The target is a Mycoplasma protein annotated as ribonucleotide reductase, and the sequence may cover just one domain of it. The binding site spans two mostly helical stretches with adjoining loops, from Gln52 to Leu66 and from Lys89 to His95.

Target sequence: MLLAYISRTNNIQNIVNKLSLDAKSIINISDNPDLILEQDFCLLTYTDFLGQIPDIVLSFLSKNSLKLKAVAGSGNRNFGRNFCGAAKKIQELYHVPIVALFELSGDDESIRNFKEFLITH

The binder was a 119-residue nanobody, numbered here sequentially along the chain rather than by an antibody scheme.

Starting design: QVQLVESGGGLVQPGGSLRLSCAASGSISSFIVMGWYRQAPGEQRESVASMTRDGGTNYADSVKGRFTISRDNAKNTVALQMNSLKPEDTAVYYCHAFEYARGRQSEYWGQGTQVTVSS

The two are predicted to dock like this:
């Protein structure tokens, strides 16, 4: 499964680097905002300041919702109920499973489990 | 600004069918997602079906194969065809729209329509 991601800080970029996926399987949304995917993908996103979906993610999904099959999030648990709010909202709106929720840059076990999901689906 | 008005709810026997309709008071072109939620007494509101602006459809597992969401762009309406209804489908059904316009994310909700499935 392709991984499409967006990173505002280093947290998601660190997760993506630790995944060590084939470069063909990874899409940076910031570098490819108008790309239309022809394959199923998982979205890895941060949450906007107010617990909202980032605007660039909404724009990307407006063109790519048919191939969205899973969502993952990274966030700060200090935000309480807003922790990974974008991923939770995407699950609600698009009826896709959340396959991972990372705190900041995640831990090795969570990253290993997420990699296994991406390789086997 | 935008008003959503549901219709088509009612009482039906198990195995029956209902068609819900949601009319928007204005253009639906700015809506990224339109769809249906439901809430049974004592339960949390849950998403049932949705349609994206590009025509993608999504369903809760509990309704897949029985419910069909559709859109009429000329009438600015979204419909939910509900077949093979079960007592577990009894709930208030709400039309929902998610809008992204001018850098702002907004949600609109209808008042709800009661669906009751009972023998």
């Amino acid at each position: 499964m392709l991984l499409a991601y967006i990173s505002r800080t280093n947290n998601i970029q660190n997760i993506v680097n630790k995944l060590s996926l084939d470069a063909k399987s990874i899409i940076n949304i910031s570098d490819n905002p108008d790309l239309i995917l022809e394959q199923d993908f998982c979205l890895l996103t941060y949450t906007d300041f107010l617990g909202q979906i980032p605007d660039i993610v909404l724009s990307f999904l407006s063109k790519n919702s048919l191939k969205l099959k899973a969502v993952a999030g990274s966030g700060n648990r200090n935000f309480g109920r807003n922790f990974c709010g974008a991923a939770k909202k995407i699950q609600e709106l698009y009826h896709v499973p959340i396959v991972a929720l990372f705190e900041l840059s995640g831990d090795d076990e969570s990253i290993r489990n997420f990699k296994e999901f991406l390789i086997t689906h | 600004q935008v008003q959503l008005v549901e219709s088509g709810g009612g009482l039906v026997q198990p195995g029956g069918s209902l068609r819900l309709s949601c009319a928007a008071s204005g253009s639906i072109s700015s809506f990224i997602v339109m769809g249906w939620y439901r809430q049974a007494p004592g339960e949390q509101r849950e998403s049932v079906a949705s349609m994206t602006r590009d025509g993608g459809t999504n369903y809760a597992d509990s309704v897949k194969g029985r419910f069909t969401i559709s859109r009429d762009n000329a009438k600015n309406t979204v419909a939910l065809q509900m077949n093979s209804l079960k007592p577990e489908d009894t709930a208030v059904y709400y039309c929902h729209a998610f809008e992204y316009a001018r850098g702002r994310q907004s949600e609109y909700w209808g008042q709800g329509t009661q669906v009751t499935v009972s023998s």

All structures were modeled, so every effect on binding is a prediction, not a measurement. Each step made one or two substitutions in the working design, the best so far, and was compared with it. Residues belong to the nanobody unless assigned to the target.

## Step 1: G56N + Y100F

Gly56 in CDR2 grazed target Leu66, while Tyr100 in CDR3 hydrogen-bonded to target Asp55 and packed against it and target Leu58. With G56N + Y100F, predicted affinity was about unchanged, and the starting design stayed.

Asn56 bonded to target Ser65 and packed on target Leu66. Phe100 kept the packing but lost the hydrogen bond. The effects may have been small or may have canceled.

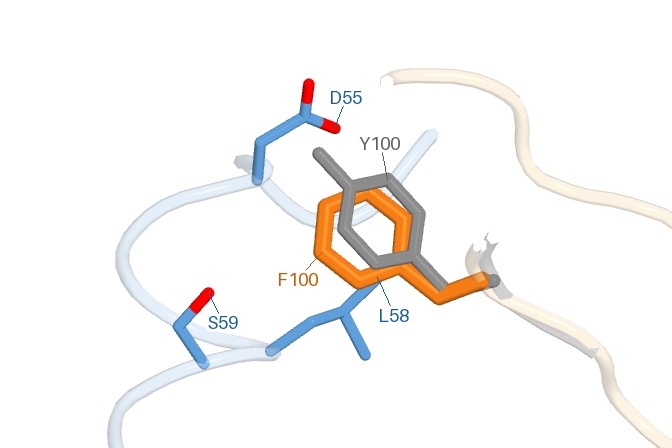
Y100F, with the old side chain gray, the new one orange, and target Asp55, Leu58 and Ser59 blue. Dashes in these pictures mark polar contacts in a single prediction; the discussion ignores those that don't recur across predictions.

## Step 2: Y59S + Y100L

Tyr59 in CDR2 only brushed target His95, and Tyr100 lay against target Asp55 and Leu58. Y59S + Y100L gave a better predicted binder, which became the working design.

Ser59 remained peripheral, and Leu100 kept only the packing on target Leu58. Elsewhere, new contacts included a hydrogen bond from Asp54 to the backbone of target Ser65. The interface may have settled more snugly, but neither substitution can be credited alone.

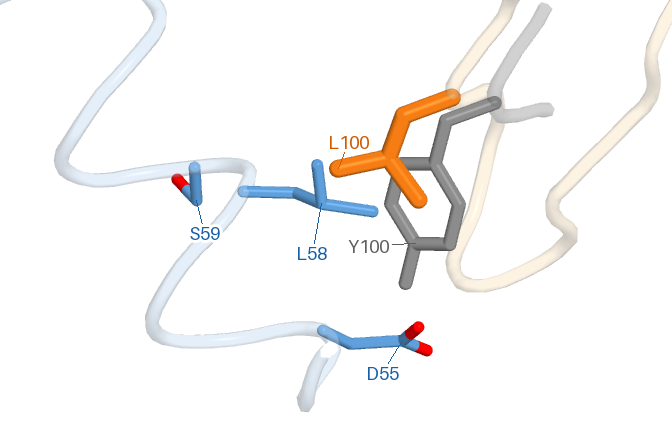
Y100L beside target Asp55, Leu58 and Ser59.

## Step 3: D54S

D54S shortened a CDR2 aspartate that hydrogen-bonded to both the side chain and backbone of target Ser65. By the model, the variant was far less likely to bind and was dropped.

No reliable complex emerged. A single hydroxyl probably could not replace a carboxylate, whose two oxygens can accept several hydrogen bonds.

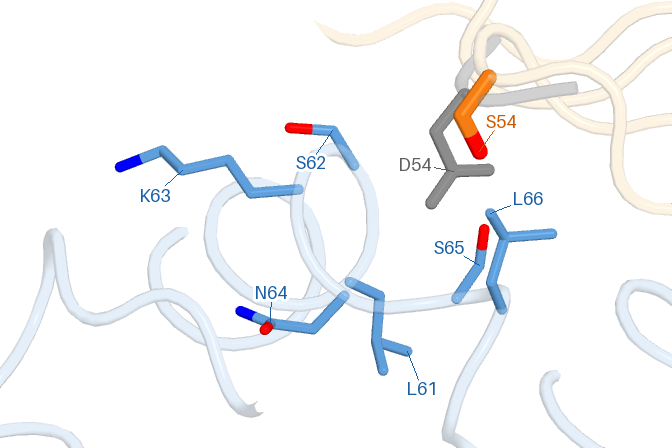
D54S near target Leu61 through Leu66.

## Step 4: T52N

Thr52 in CDR2 hydrogen-bonded to target Ser65 and packed against it and target Tyr94. Predicted affinity fell with T52N, so threonine stayed.

Asn52 kept the contacts with target Ser65 but not target Tyr94. Its longer side chain may have fit this space less well.

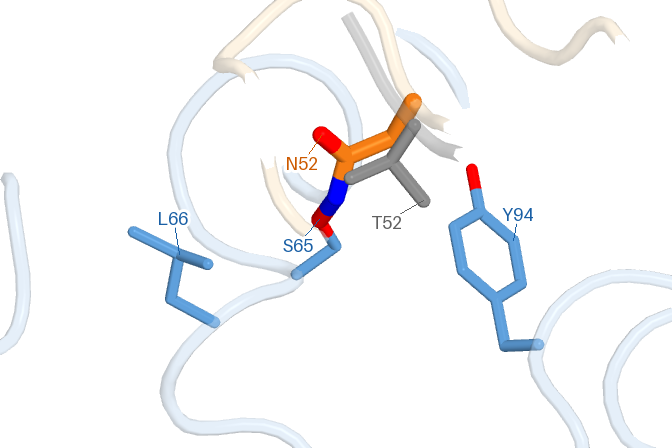
T52N with target Ser65, Leu66 and Tyr94.

## Step 5: I32H + G103K

Ile32 in CDR1 rested on target Leu58, and Gly103 in CDR3 lay at the edge of target Asp55. I32H + G103K was expected to be a much weaker binder and was discarded.

The model could not place it with confidence. Histidine may have spoiled a hydrophobic contact, or lysine may have disturbed CDR3.

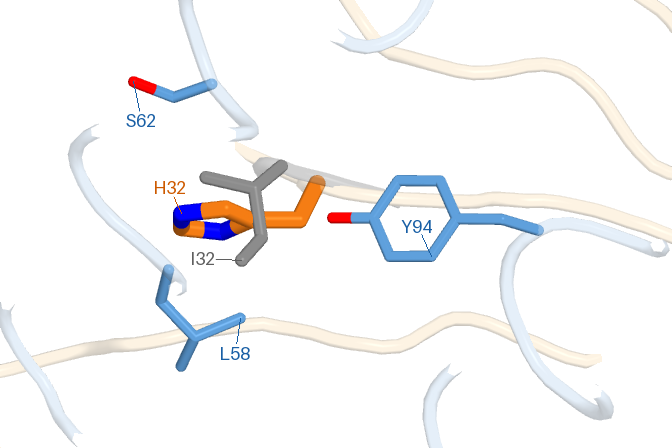
I32H with target Leu58, Ser62 and Tyr94.

## Step 6: D54L

D54L put a hydrophobic side chain where aspartate bonded to target Ser65. Predicted affinity dropped sharply, and the working design stood.

The binding orientation became uncertain. Leucine branches like aspartate but its side chain cannot hydrogen-bond, so shape alone seemed insufficient.

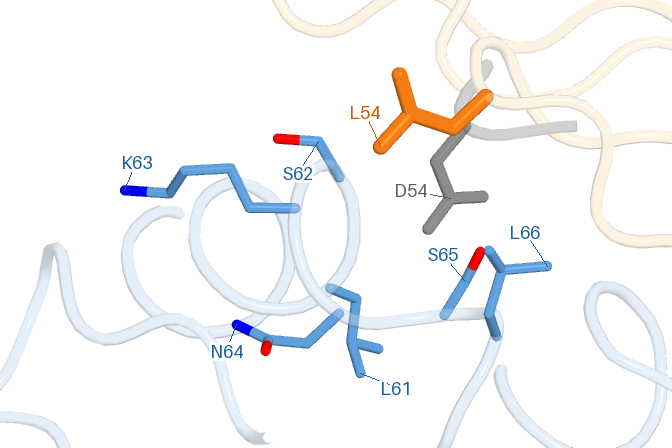
D54L, overlaid on the earlier design's pose, near target Leu61 through Leu66.

## Step 7: G56V

G56V added a branched side chain where glycine scarcely reached target Leu66. This was a far poorer predicted binder and was set aside.

No dependable structure of the complex resulted. Glycine allows backbone angles that asparagine, tried earlier, often tolerates and valine resists, so CDR2 may have been strained.

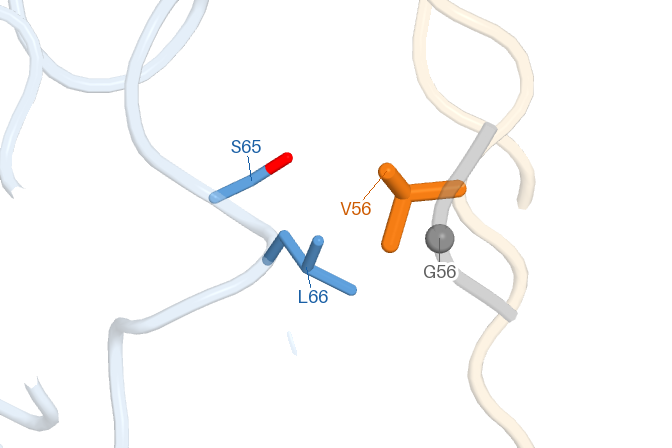
G56V beside target Ser65 and Leu66.

## Step 8: T52S

T52S removed a methyl group from the threonine lying against target Ser65 and Tyr94. Predicted affinity rose greatly, and the substitution joined the working design.

Ser52 kept the hydrogen bond to target Ser65 while giving up the packing. Ile32 now reached target Ser62, Asp54 packed on target Lys63, and Leu100 shifted from target Leu58 to Asp55. The smaller residue probably let the neighboring loops sit closer.

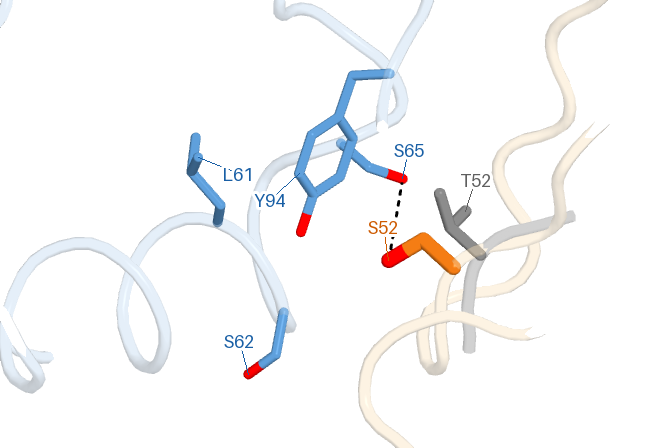
T52S with target Leu61, Ser62, Ser65 and Tyr94.

## Step 9: S52L

S52L replaced the hydroxyl bonded to target Ser65 with a larger, nonpolar group. The model found binding much less likely, and serine was retained.

There was no trustworthy pose to inspect. Serine, threonine, asparagine and leucine ranked in that order, suggesting a tight space for a small hydrogen-bonding residue.

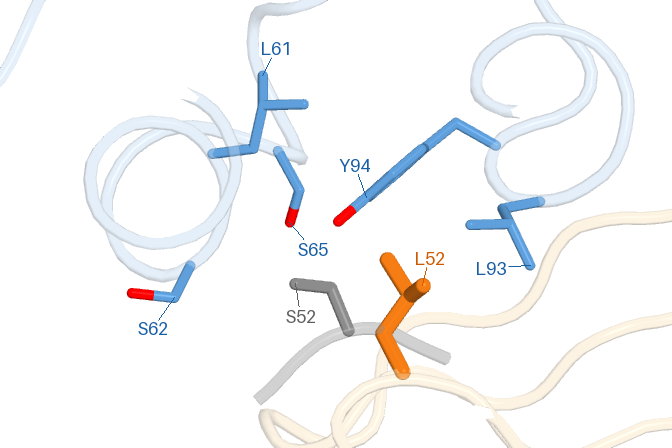
S52L with target Leu61, Ser62, Ser65, Leu93 and Tyr94.

## Step 10: N58S

Asn58 in CDR2 bonded to the backbone of target Tyr94 and packed on target Tyr94 and His95. N58S was expected to be a stronger binder and was carried forward.

Ser58 preserved those contacts and added a hydrogen bond to target His95, which framework Ser47 also engaged more fully. The shorter side chain likely made room for the histidine to meet both serines.

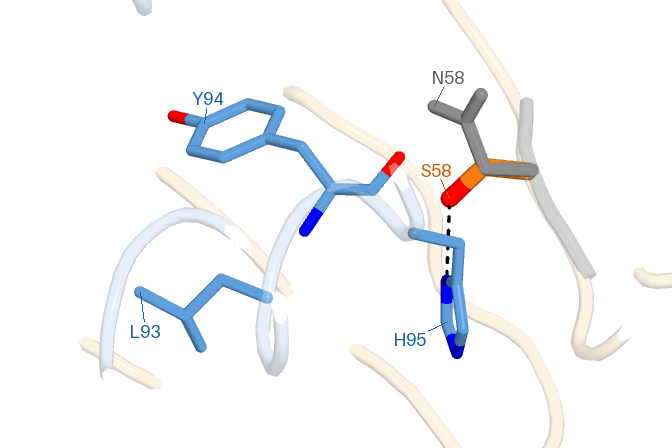
N58S with target Leu93, Tyr94 and His95.

## Step 11: D54Y

Asp54 by now packed on target Ser62, Lys63 and Ser65 and hydrogen-bonded to target Ser62, Asn64 and Ser65, mostly through their backbones. D54Y made binding far less likely in the model and was rejected.

No convincing complex formed. An aromatic ring was probably too bulky for this polar niche and could not reproduce its bonds.

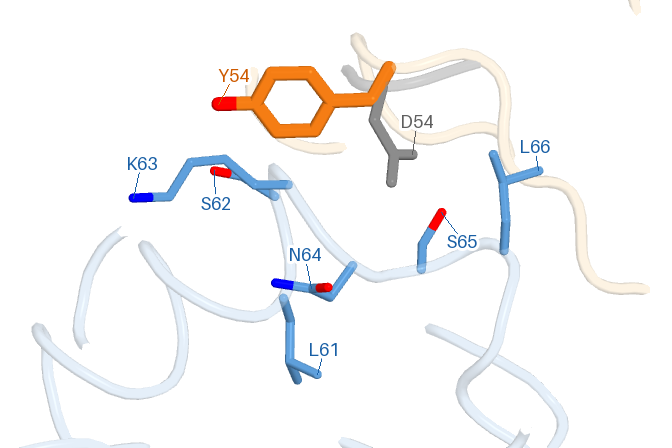
D54Y, overlaid on the earlier design's pose, near target Leu61 through Leu66.

## Step 12: I32V + G56L

Ile32 packed on target Leu58 and Ser62, while Gly56 skimmed target Ser65 and Leu66. With I32V + G56L, predicted affinity fell steeply, and neither was kept.

Leu56 packed on both its neighbors, but Val32 lost target Ser62. Asp54 also lost its hold on that serine, and Val33 slipped from target Tyr94 to Leu93. Either substitution could have displaced the loops.

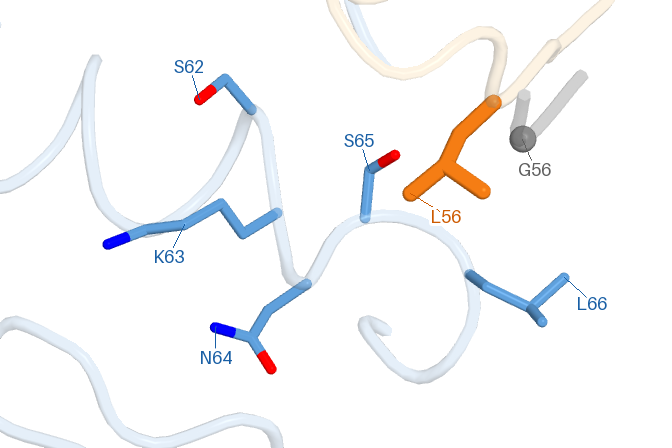
G56L near target Ser62 through Leu66.

## Step 13: L100Q

L100Q placed an amide where leucine packed on target Asp55. The result was a poorer predicted binder, so leucine remained.

Gln100 hydrogen-bonded to target Asp55 and Ser59 and packed on target Asp55 and Leu58. These added contacts do not explain the decline, though stripping water from an amide may have cost more than the bonds returned.

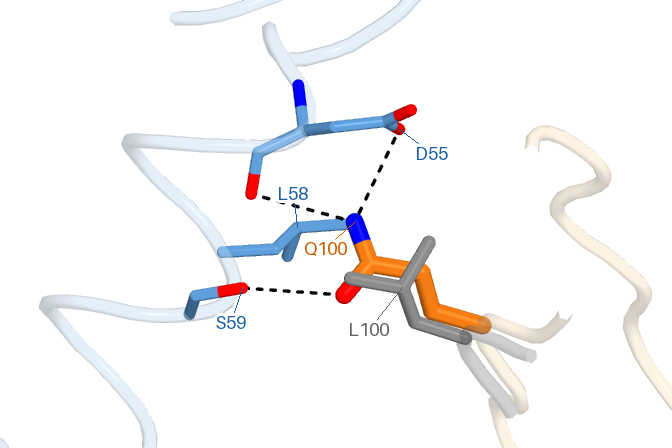
L100Q beside target Asp55, Leu58 and Ser59.

## Step 14: G56S + Q105R

Gly56 lightly touched target Ser65 and Leu66. Gln105 in CDR3 packed on target Gln52 and Leu58 and bonded to target Asp55 and the target Ile53 backbone. G56S + Q105R was expected to bind much more weakly and was not adopted.

Ser56 bonded to target Ser65, and Arg105 formed a salt bridge with target Asp55 but left target Leu58. Asp54 lost its packing on target Ser62 and Lys63. Attractive local bonds may have come at the expense of the wider fit, with either substitution possibly responsible.

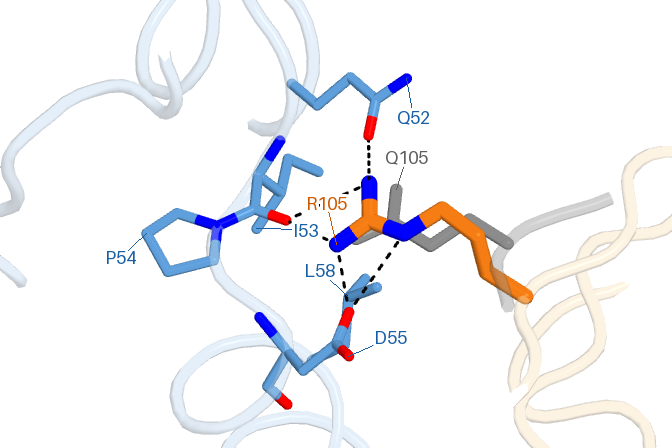
Q105R with target Gln52, Ile53, Pro54, Asp55 and Leu58.

## Step 15: E107N

Glu107 in CDR3 formed a salt bridge with target Lys89. After E107N, predicted affinity was far lower, so glutamate stayed.

The model found no secure placement. Shorter and uncharged, asparagine could not supply the ion pair that probably anchored this end of CDR3.

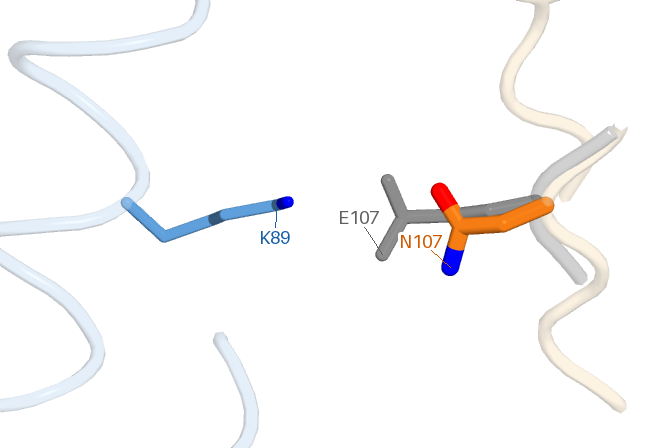
E107N, overlaid on the earlier design's pose, with target Lys89.

## Step 16: D54N

D54N kept the size but removed the charge of the aspartate nestled against target Ser62 through Ser65. This gave a weaker predicted binder, which was passed over.

Asn54 held only a hydrogen bond to the target Ser62 backbone, and Ile32, Tyr37 and Ser47 lost contacts too. Swapping an acceptor oxygen for a donor group likely broke up the network.

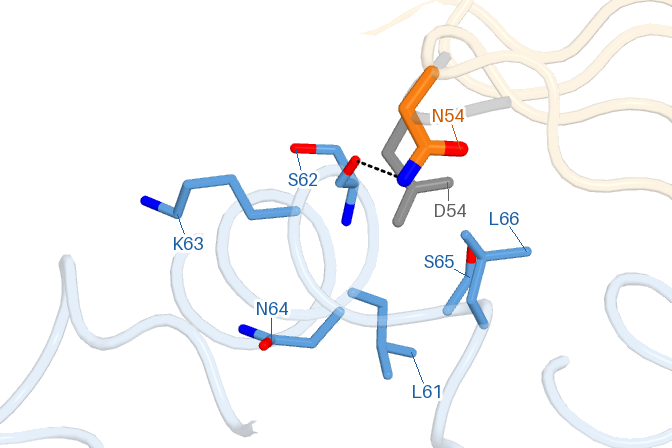
D54N near target Leu61 through Leu66.

## Step 17: G103W + E107L

Gly103 hardly contacted target Asp55, whereas Glu107 paired with target Lys89. G103W + E107L was much less likely to bind, by the model, and went no further.

Its position on the target was unresolved. Losing the salt bridge could account for this, as with E107N, although tryptophan's bulk may have contributed.

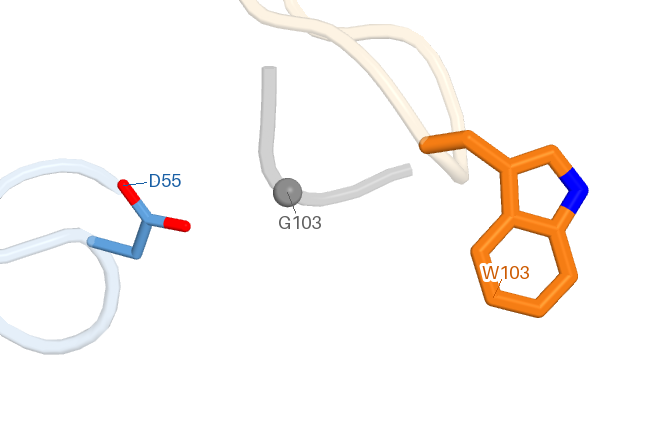
G103W, overlaid on the earlier design's pose, with target Asp55.

## Step 18: D54E

D54E kept the charge but lengthened the side chain bonded into the target's loop around Ser65. Predicted affinity fell heavily, leaving the working design unchanged.

Glu54 packed on target Ser62 and Lys63 but made none of the hydrogen bonds, and Ile32 lost target Ser62. The extra methylene probably carried the carboxylate out of position.

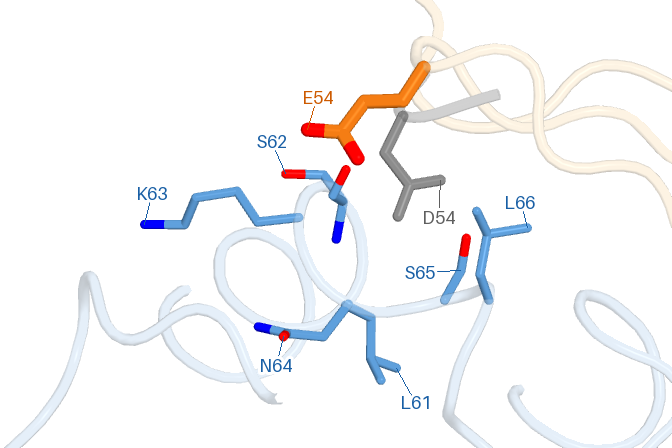
D54E near target Leu61 through Leu66.

## What the predictions favor

The best design carried T52S + N58S + Y59S + Y100L. It was a far better predicted binder than the start, with a confidently modeled interface.

Final design: QVQLVESGGGLVQPGGSLRLSCAASGSISSFIVMGWYRQAPGEQRESVASMSRDGGTSSADSVKGRFTISRDNAKNTVALQMNSLKPEDTAVYYCHAFELARGRQSEYWGQGTQVTVSS

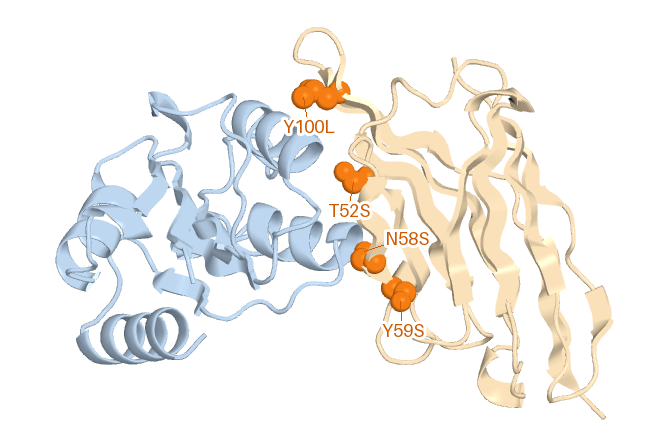
The final complex, with the target pale blue, the nanobody pale orange, and side chains that differ from the start as orange spheres.

The predictions favor a compact, polar CDR2. Position 54 called for aspartate against target Ser62 through Ser65, apparently for both its length and its carboxylate. Small serines suited position 52, facing target Ser65, and position 58, facing target Tyr94 and His95. Glycine was the safest choice at 56.

In CDR3, the predictions favor glutamate at 107 opposite target Lys89, and leucine over glutamine at 100. Ile32, Gly103 and Gln105 are sensible to keep, though they were changed only alongside other residues. Val33 and Phe98 provided hydrophobic packing, and Tyr37, Ser47 and Ser50 bonded to the target's Glu92 to His95 stretch, but none was varied.

The changes to avoid are bulk at 52, branched hydrophobic residues at 56, replacement of Asp54 and loss of the charge at 107. Extra hydrogen bonds alone did not guarantee higher predicted affinity against this target.